The target was a DUF1850 domain-containing protein from Halobacteriales.

Target sequence: MTHVSPRIGTERADTGERIITQPVENGTAVALEYTHSVEKSRVYDGYTVRGEKLAMTRMEFESYGWGLPADANVTREDGHLVSHPEGSFAELSVSPGEIAGHRLHVGDRTYDLVERSNGTSVRIYVERESPLDSLP

Starting minibinder sequence: RTLEIESLYIRKIENDDGSVTFILHARLKNGGSLMVQVGNPDEDDYSMIIRSEEELSEDDVEDIYDQVDNLLSGNYGSPDLRIIVD

The two are predicted to dock like this:
Amino acid sequence: MTHVSPRIGTERADTGERIITQPVENGTAVALEYTHSVEKSRVYDGYTVRGEKLAMTRMEFESYGWGLPADANVTREDGHLVSHPEGSFAELSVSPGEIAGHRLHVGDRTYDLVERSNGTSVRIYVERESPLDSLP
Amino acid sequence: RTLEIESLYIRKIENDDGSVTFILHARLKNGGSLMVQVGNPDEDDYSMIIRSEEELSEDDVEDIYDQVDNLLSGNYGSPDLRIIVD
Repeated sequence: MTHVSPRIGTERADTGERIITQPVENGTAVALEYTHSVEKSRVYDGYTVRGEKLAMTRMEFESYGWGLPADANVTREDGHLVSHPEGSFAELSVSPGEIAGHRLHVGDRTYDLVERSNGTSVRIYVERESPLDSLP
Repeated sequence: RTLEIESLYIRKIENDDGSVTFILHARLKNGGSLMVQVGNPDEDDYSMIIRSEEELSEDDVEDIYDQVDNLLSGNYGSPDLRIIVD
């Protein structure tokens, strides 16, 4: 264990309990998927792993103007409205609601954040696996 | 330092049953961003995503909740805060 890969960590904000640990690489897609409370349609909030941060890549949604600033940088791709917001963040804090039903995508894996957190707020971040974590 | 909302876009939607939904997008002074979806404020049906350049403490998150509650109550106390209402 001489090289330590990054991983997505997710923990409950109130207790610090780790509820998700998922090994990743630079370039791994990470996304929050949730339901638009009014239109009952899907929203996709996409990132990629870059070092110890999540860089925004795209948002996909089904109707213009909901959940977004009045930003002129929206295009239509494959039947979705798409924007390419910028920003690179160390942490996402998600407070899931009953209707929104936030799911976390990490590469090919999908996690139900409402179920995993029992409805509480969570913190999502990129960290490097410590060599000490490999000790029994 | 306090995480403060620097600028804000609010969309107010009147639902068919007479209730109101708020959707907020905000830029934070520290460079982060915030998206809040409030389905029914009377039932505390909030969902929120905070994107932060720094690790957030529990107190930081509560402070942002308090700022959102003030804004939804129409309490726009900062003269430098830019608010855009749809």

Binding was never measured, and every structure and outcome described here is a computational prediction.

## Variant 1: M48V

Met48, in the binder's fourth strand, formed a backbone hydrogen bond with target Ser95. What M48V did to predicted binding was strengthen it, and the variant became the running best. Val48 kept that bond and also packed against Ser95. The pose shifted, bringing binder Ile13 and Asn15 onto the target's Gly65–Gly67 loop and removing a hydrogen bond from binder Tyr65 to Ser95. Valine's β-branched side chain favors strands and may have steadied the pairing.

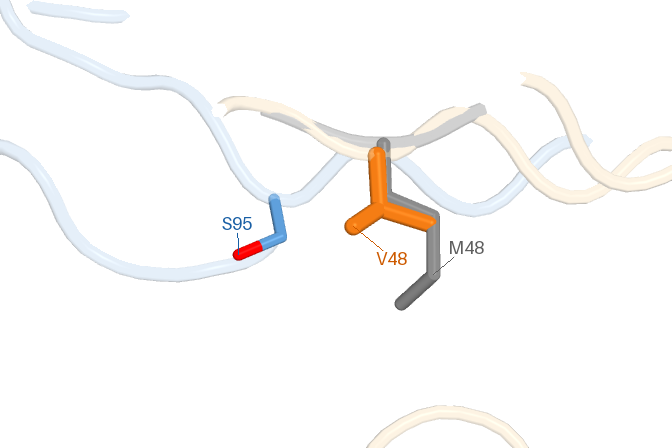
M48V beside target Ser95, with the old side chain in gray, the new one in orange and target residues in blue. Here and below, any dashes link polar atoms that lie close in one sampled model; some don't hold up in repeat predictions, and the text doesn't count them.

## Variant 2: L3T

Binder Leu3, a loop residue, had no stable contact with the target. In terms of predicted binding, L3T made the binder inferior to the running best. Thr3 made no lasting contact either, but the pose moved: binder Tyr65 bonded to the backbone of target Ser95, while Ile13 and Asn15 left the target's Gly65–Gly67 loop. The effect was presumably indirect.

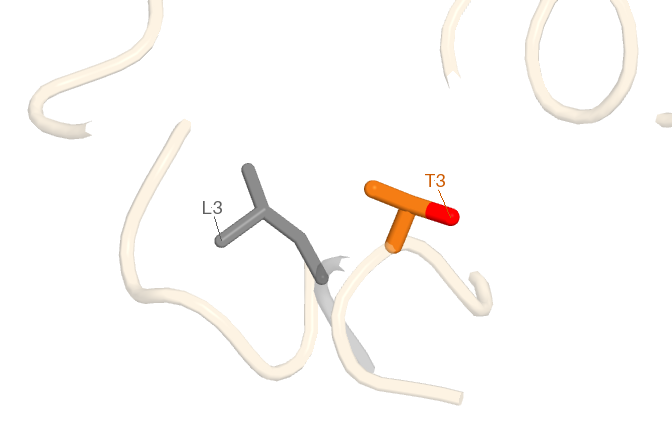
L3T, with the old binder superposed on the new pose and no target residue near enough to show.

## Variant 3: S52G

Ser52, at the end of the binder's fourth strand, paired through its backbone with target Ala90 and Glu91. In the S52G variant, the modelled interaction was weakened. The pairing survived, but the binder shifted, trading its packing on the target's Gly65–Gly67 loop for contacts with Val38 and Glu91. Glycine's flexibility may have loosened the strand end.

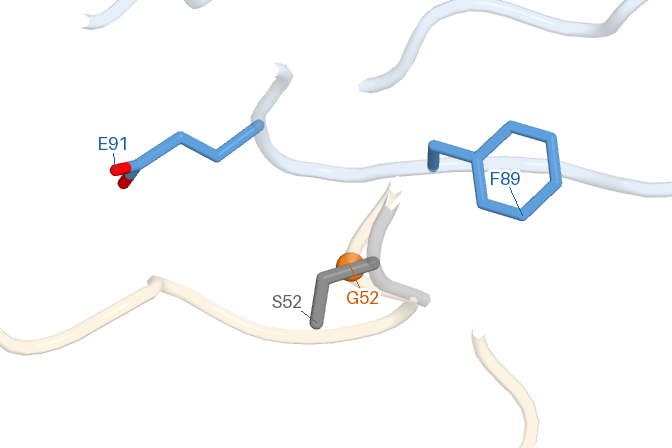
S52G near target Phe89 and Glu91.

## Variant 4: D16K/P41H/E58K/D86N

Binder Asp16, in a loop, grazed target Tyr64 and Gly65, and Glu58, in the helix, grazed target Ala13 and Arg123. Pro41 and Asp86 had no persistent contacts. For predicted binding, D16K/P41H/E58K/D86N was beneficial, and all four mutations were carried forward. Among the new residues, only Lys58 even brushed the target, at Ala13 and Asp14, and binder Asn15 and Ile49 each lost a contact. The contacts did not explain the gain. Reduced negative charge may have suited this acidic target, but no single mutation could be credited.

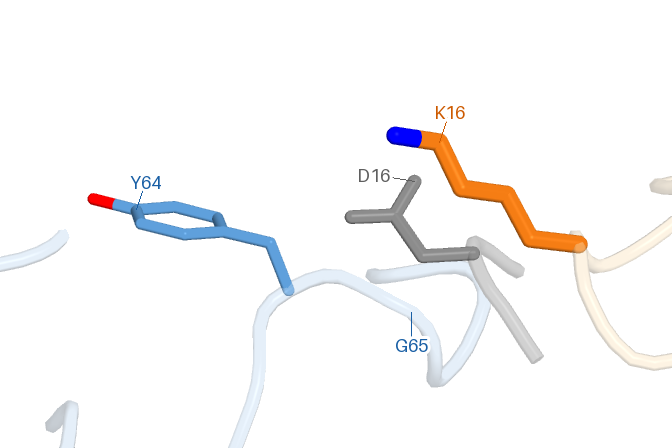
D16K near target Tyr64 and Gly65.

## Variant 5: R11N/E53H/L56A/Y65D

Binder Arg11 lightly touched target Leu68, and Tyr65 rested on target Ser95 and Ser121. In the loop after the fourth strand, Glu53 packed on target Phe89, and the backbones of Glu53 and Leu56 bonded to target Lys53 and Glu91, respectively. With the running best as the baseline, R11N/E53H/L56A/Y65D sharply lowered predicted affinity. No reliable complex emerged. Disturbance of that loop was one possible cause, though the mutations could not be separated.

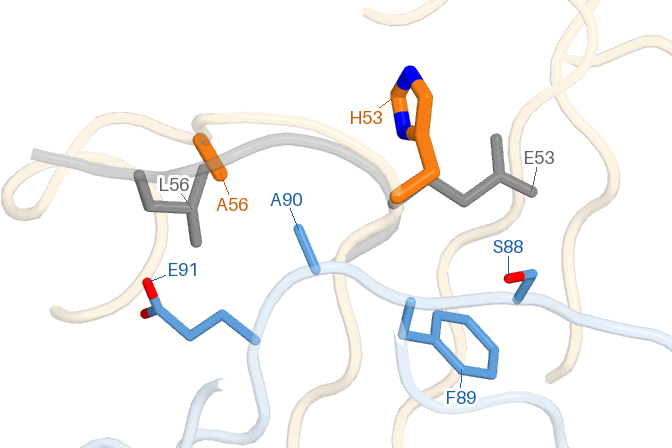
E53H and L56A beside target Ser88 to Glu91.

## Variant 6: D45F

Binder Asp45, in the fourth strand, packed on target Glu98 and Ile99 and hydrogen-bonded to their backbone, despite sharing Glu98's charge. Where D45F was made, predicted affinity fell steeply, leaving the binder's placement uncertain. Phenylalanine cannot accept backbone hydrogen bonds as a carboxylate does, and their loss probably outweighed any relief from repulsion.

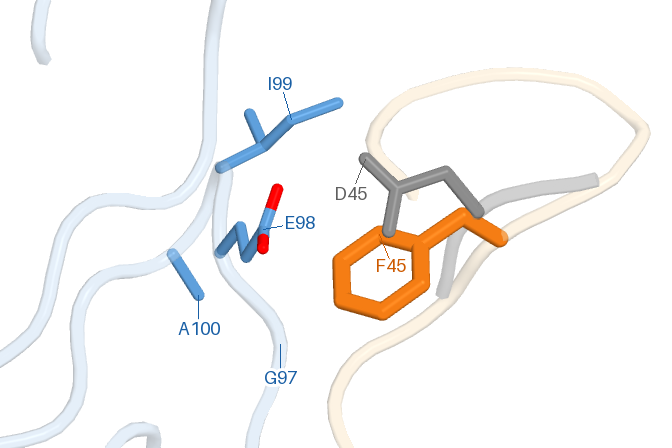
D45F against target Gly97 to Ala100.

## Variant 7: I23F/N40T/S47T/I49W

Binder Ile23 skimmed target Gly67, and Asn40 packed on target Ser37 and bonded to its backbone. In the fourth strand, Ser47 lay against target Pro96 and Ile49 against target Tyr34. What I23F/N40T/S47T/I49W did to modelled binding was weaken it greatly, with no dependable pose remaining. Tryptophan may have been too large for the space beside Tyr34, but it was not tested alone.

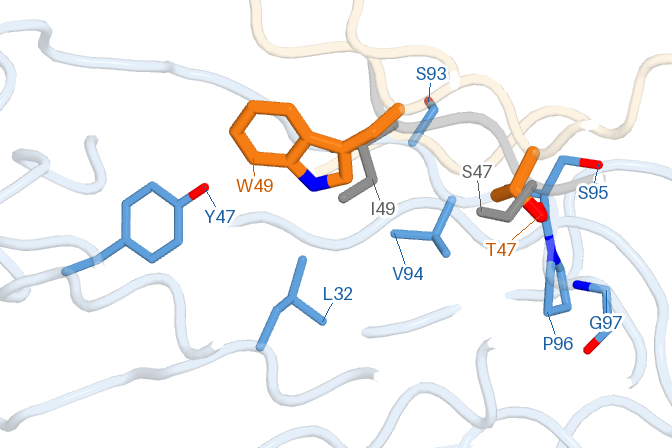
I49W and S47T superposed on the earlier pose, near target Leu32, Tyr47 and Ser93 to Gly97.

## Variant 8: L56Y

Binder Leu56 met the target through a hydrogen bond from its backbone to Glu91. In terms of predicted binding, L56Y made the binder far inferior to the running best, and the complex could not be placed with confidence. Because the original bond did not involve the side chain, the larger ring may have acted by altering the binder's loop.

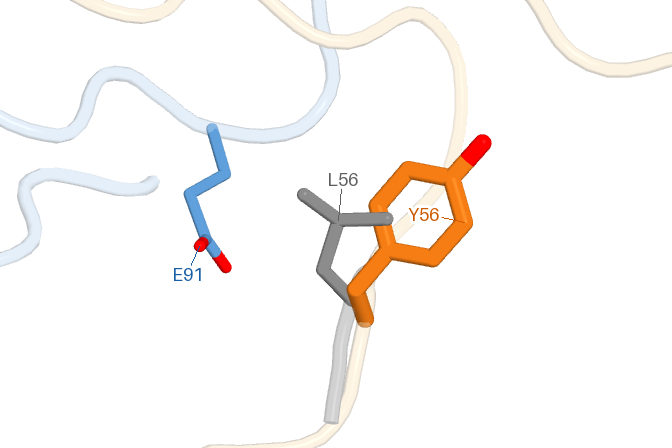
L56Y beside target Glu91.

## Variant 9: R11H/N40K/V48I/Y65D

Binder Arg11 grazed target Leu68, Asn40 bonded to target Ser37, and Val48 and Tyr65 both packed on target Ser95. In the R11H/N40K/V48I/Y65D variant, the predicted interaction was roughly preserved, and the running best was retained. His11 packed on Leu68 and bonded to its backbone, and binder residues 13, 15 and 16 gained contacts. Lys40 lost Ser37, Ile48 kept only the backbone pairing, and Asp65 scarcely reached Ser95. Gains and losses seemingly balanced, so neither Asn40 nor Tyr65 appeared indispensable.

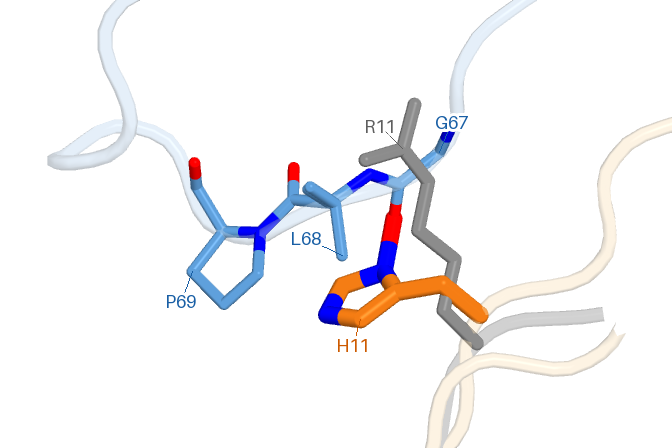
R11H near target Gly67, Leu68 and Pro69, with the old binder superposed on the new pose.

## Variant 10: Q37F/N40T/I49E/E53K

Binder Gln37 hydrogen-bonded to target Tyr34, against which Ile49 also packed. Asn40 engaged target Ser37, and Glu53 engaged target Lys53 and Phe89. For predicted binding, Q37F/N40T/I49E/E53K was severely detrimental and yielded no trustworthy pose. Removing a hydrogen-bonding group and putting a charge in a hydrophobic site could both have hurt around Tyr34, although the other mutations may also have contributed.

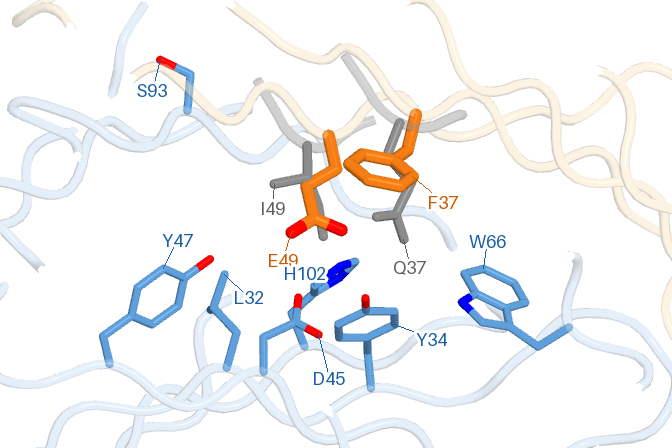
I49E and Q37F superposed on the earlier pose, near target Leu32, Tyr34, Asp45 and Tyr47.

## Variant 11: V48L

Binder Val48 both paired with and packed on target Ser95. With the running best as the baseline, V48L greatly lowered computed affinity, and no well-defined complex was obtained. Valine had improved on methionine here, and isoleucine had been tolerated alongside other mutations. Both are β-branched, unlike leucine, which suggested that side-chain shape mattered more than hydrophobicity alone.

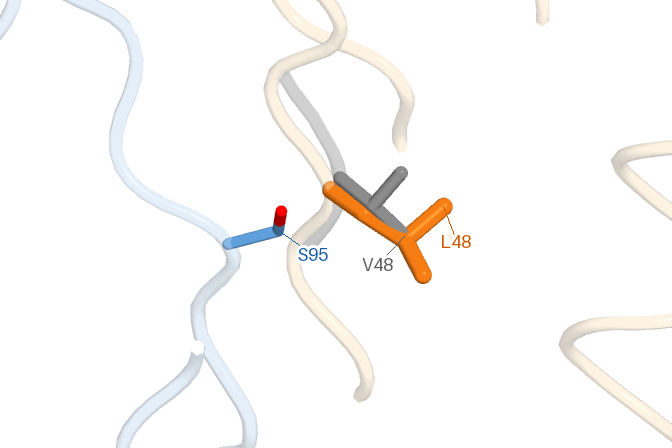
V48L beside target Ser95.

## Variant 12: D45V/S52L/E53D/K58S

Binder Asp45 bonded to the backbone of target Glu98 and Ile99, Ser52 paired with target Ala90 and Glu91, and Glu53 contacted target Lys53 and Phe89. Lys58 only brushed target Ala13 and Asp14. Where D45V/S52L/E53D/K58S was made, predicted affinity dropped heavily and the pose became unreliable. Valine, like phenylalanine, could not replace Asp45's hydrogen bonds, a plausible but unisolated cause.

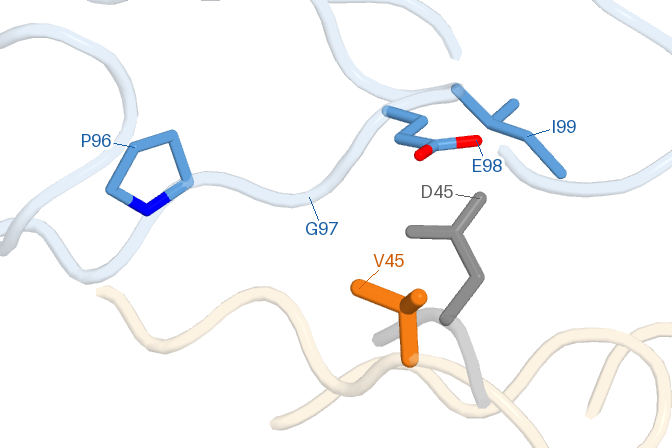
D45V superposed on the earlier pose, beside target Pro96 to Ile99.

## Variant 13: R11L/N40Q/Y46T/L56Y

Binder Arg11 and Tyr46 lightly touched target Leu68 and Ser95–Gly97, respectively, while Asn40 bonded to target Ser37 and Leu56 to target Glu91. What R11L/N40Q/Y46T/L56Y did to predicted binding was weaken it. Leu11 packed on target Pro69 and binder Lys16 engaged target Glu62 and Ser63, but Thr46 remained marginal, Gln40 and Tyr56 had no stable contacts, and Ile50 stopped packing on target Ser93. A pose survived here despite L56Y, so that mutation's cost apparently depended on context.

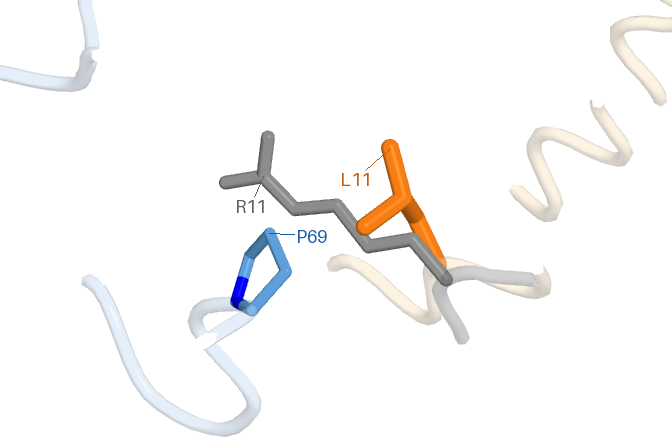
R11L beside target Pro69, with the old binder superposed on the new pose.

## Variant 14: S47E

Binder Ser47 packed on target Pro96. In terms of predicted binding, S47E left the binder well below the running best. Glu47 reached target Gly97, Ala100 and His102, while binder Asp45 lost its hydrogen bond and packing with target Glu98. A longer, acidic side chain probably crowded or repelled Asp45, costing more than its own contacts returned.

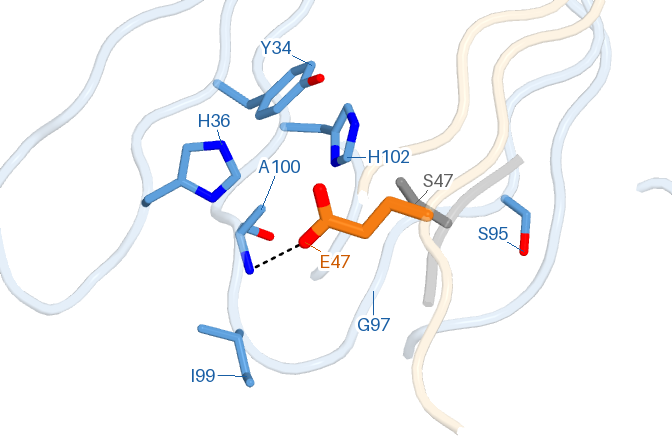
S47E near target Gly97, Ile99, Ala100 and His102.

## Variant 15: N15M

Asn15, in the binder's first strand, made only glancing contact with target His36 and Gly65–Gly67. In the N15M variant, the predicted interaction was strengthened, and it became the running best. Met15 packed on target His36, Ser41, Phe61 and Glu62. Beside it, Lys16 paired with the backbone of target Glu62, and Asp17 bonded to target Ser41. The long, flexible, nonpolar side chain seemed to fill a partly aromatic site and draw its neighbors in.

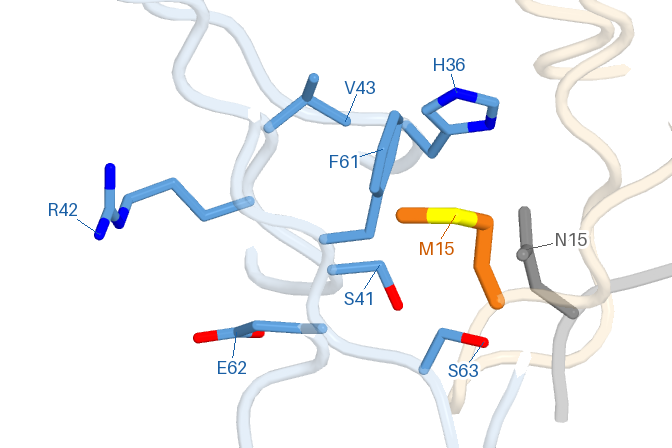
N15M among target His36, Ser41, Phe61 and Glu62, with the old binder superposed on the new pose.

## Variant 16: K12E/S52K/E54F/L56F

Binder Lys12 skimmed target Gly67, and Glu54 skimmed target Lys53 and Ala90. Ser52 paired with target Ala90 and Glu91, and Leu56 bonded to Glu91. For modelled binding, K12E/S52K/E54F/L56F was strongly detrimental, and no credible pose was found. Three bulkier residues around one loop may have disrupted the strand end, though their individual effects were unknown.

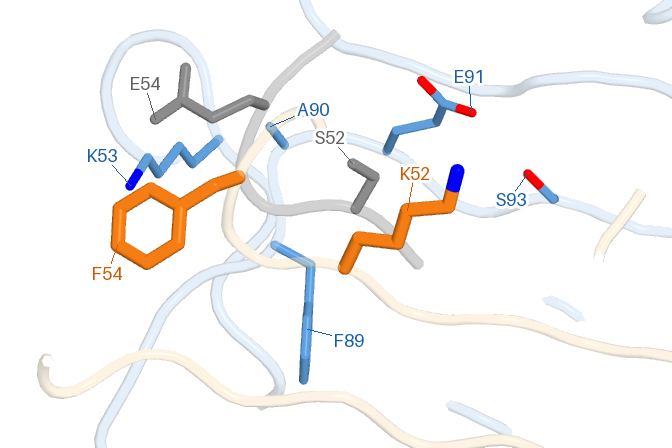
S52K and E54F near target Lys53, Phe89, Ala90 and Glu91.

## Variant 17: V61L

Val61, in the binder's helix, lay just within reach of target Glu91 and Ser93. With the running best as the baseline, V61L lowered predicted affinity. Leu61 packed on target Ser93 and Arg123, but the pose shifted. Although binder Arg11 and Val48 gained contacts, Ile13, Glu14 and Met15 lost theirs with target Phe61, Ser63 and His36. The added bulk may have levered the first strand out of position.

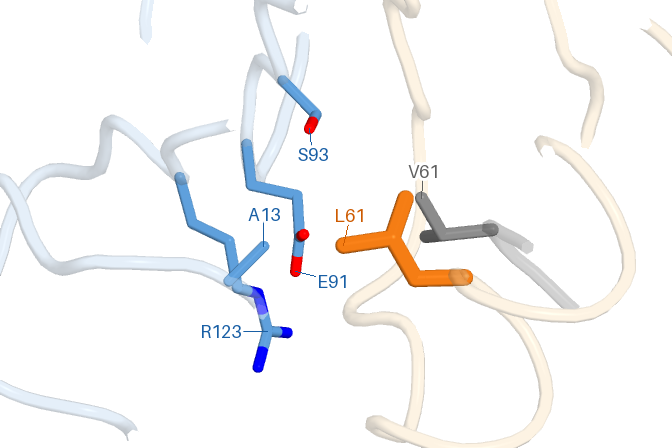
V61L near target Glu91, Ser93 and Arg123.

## Variant 18: R11D

In the running best, binder Arg11 now packed on target Trp66 and formed a salt bridge with target Asp71. Where R11D was made, computed affinity fell sharply. Asp11 held no lasting contact, and the pose moved. Binder Glu14 exchanged target Ser63 for Trp66 and approached the like-charged Glu39, while Ile13 and Met15 lost packing. A short, acidic residue probably suited neither Trp66 nor Asp71. Histidine had been tolerated in combination, but before this salt bridge formed.

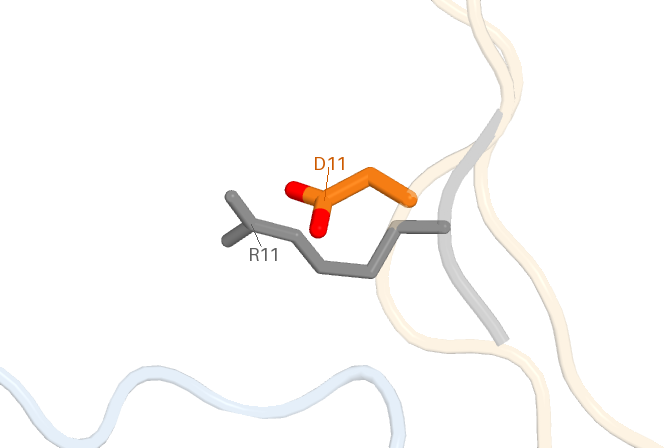
R11D, with the old binder superposed on the new pose and no target residue close enough to draw.

## Variant 19: E53M

Binder Glu53 bonded through its backbone to target Lys53. What E53M did to predicted binding was weaken it greatly. Met53 kept that bond, yet the distant binder residues Glu14 and Lys16 lost contacts with target Ser63 and Glu62. Local contacts did not account for so large a loss.

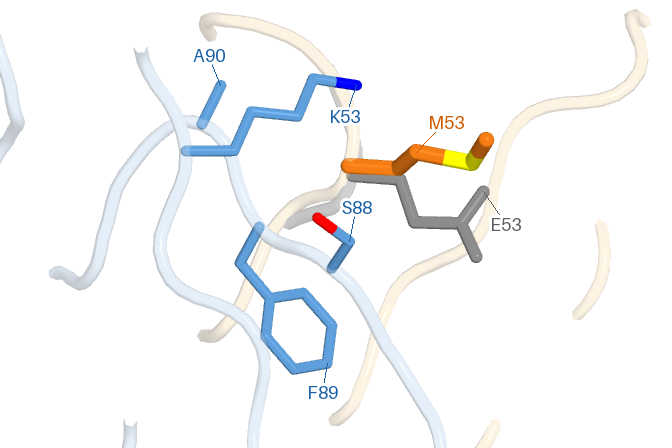
E53M near target Lys53, Ser88, Phe89 and Ala90.

## What the predictions favored

The best design overall was the N15M variant, which also carried M48V and D16K/P41H/E58K/D86N. Its modelled interface was confident, and its predicted binding was far better than that of the starting design.

Final sequence: RTLEIESLYIRKIEMKDGSVTFILHARLKNGGSLMVQVGNHDEDDYSVIIRSEEELSKDDVEDIYDQVDNLLSGNYGSPDLRIIVN

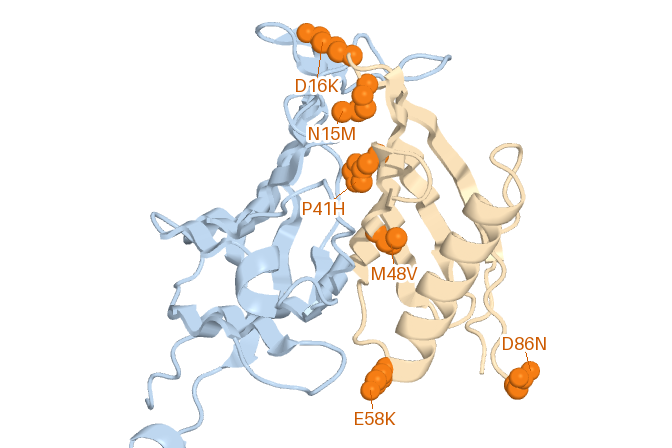
The final complex, with the target in pale blue, the binder in pale orange and side chains that differ from the start as orange spheres.

The predictions favored a binder whose fourth strand paired with target Ala90–Ser95 through positions 48, 50 and 52. They preferred β-branched valine at 48, small serine at 47 and 52, and aspartate at 45 to bond to the backbone of target Glu98 and Ile99. Binder Ile49 packed on target Leu32 and Tyr34, Gln37 bonded to Tyr34, and Arg51 formed a salt bridge with target Asp45, although none of these three was mutated alone.

A second patch favored arginine at binder position 11, facing target Trp66 and Asp71, and nonpolar side chains at 13 and 15 against target Phe61, Trp66 and His36. Binder Lys16 and His41, initially without stable contacts, ultimately engaged target Glu62 and His36, respectively, among other residues.

The predictions disfavored acidic residues at binder positions 11 and 47, nonpolar residues at 45, leucine at 48 or 61, glycine at 52, aromatic rings at 56, and every tested replacement of Glu53. They also argued against gaining a local contact at the expense of either patch.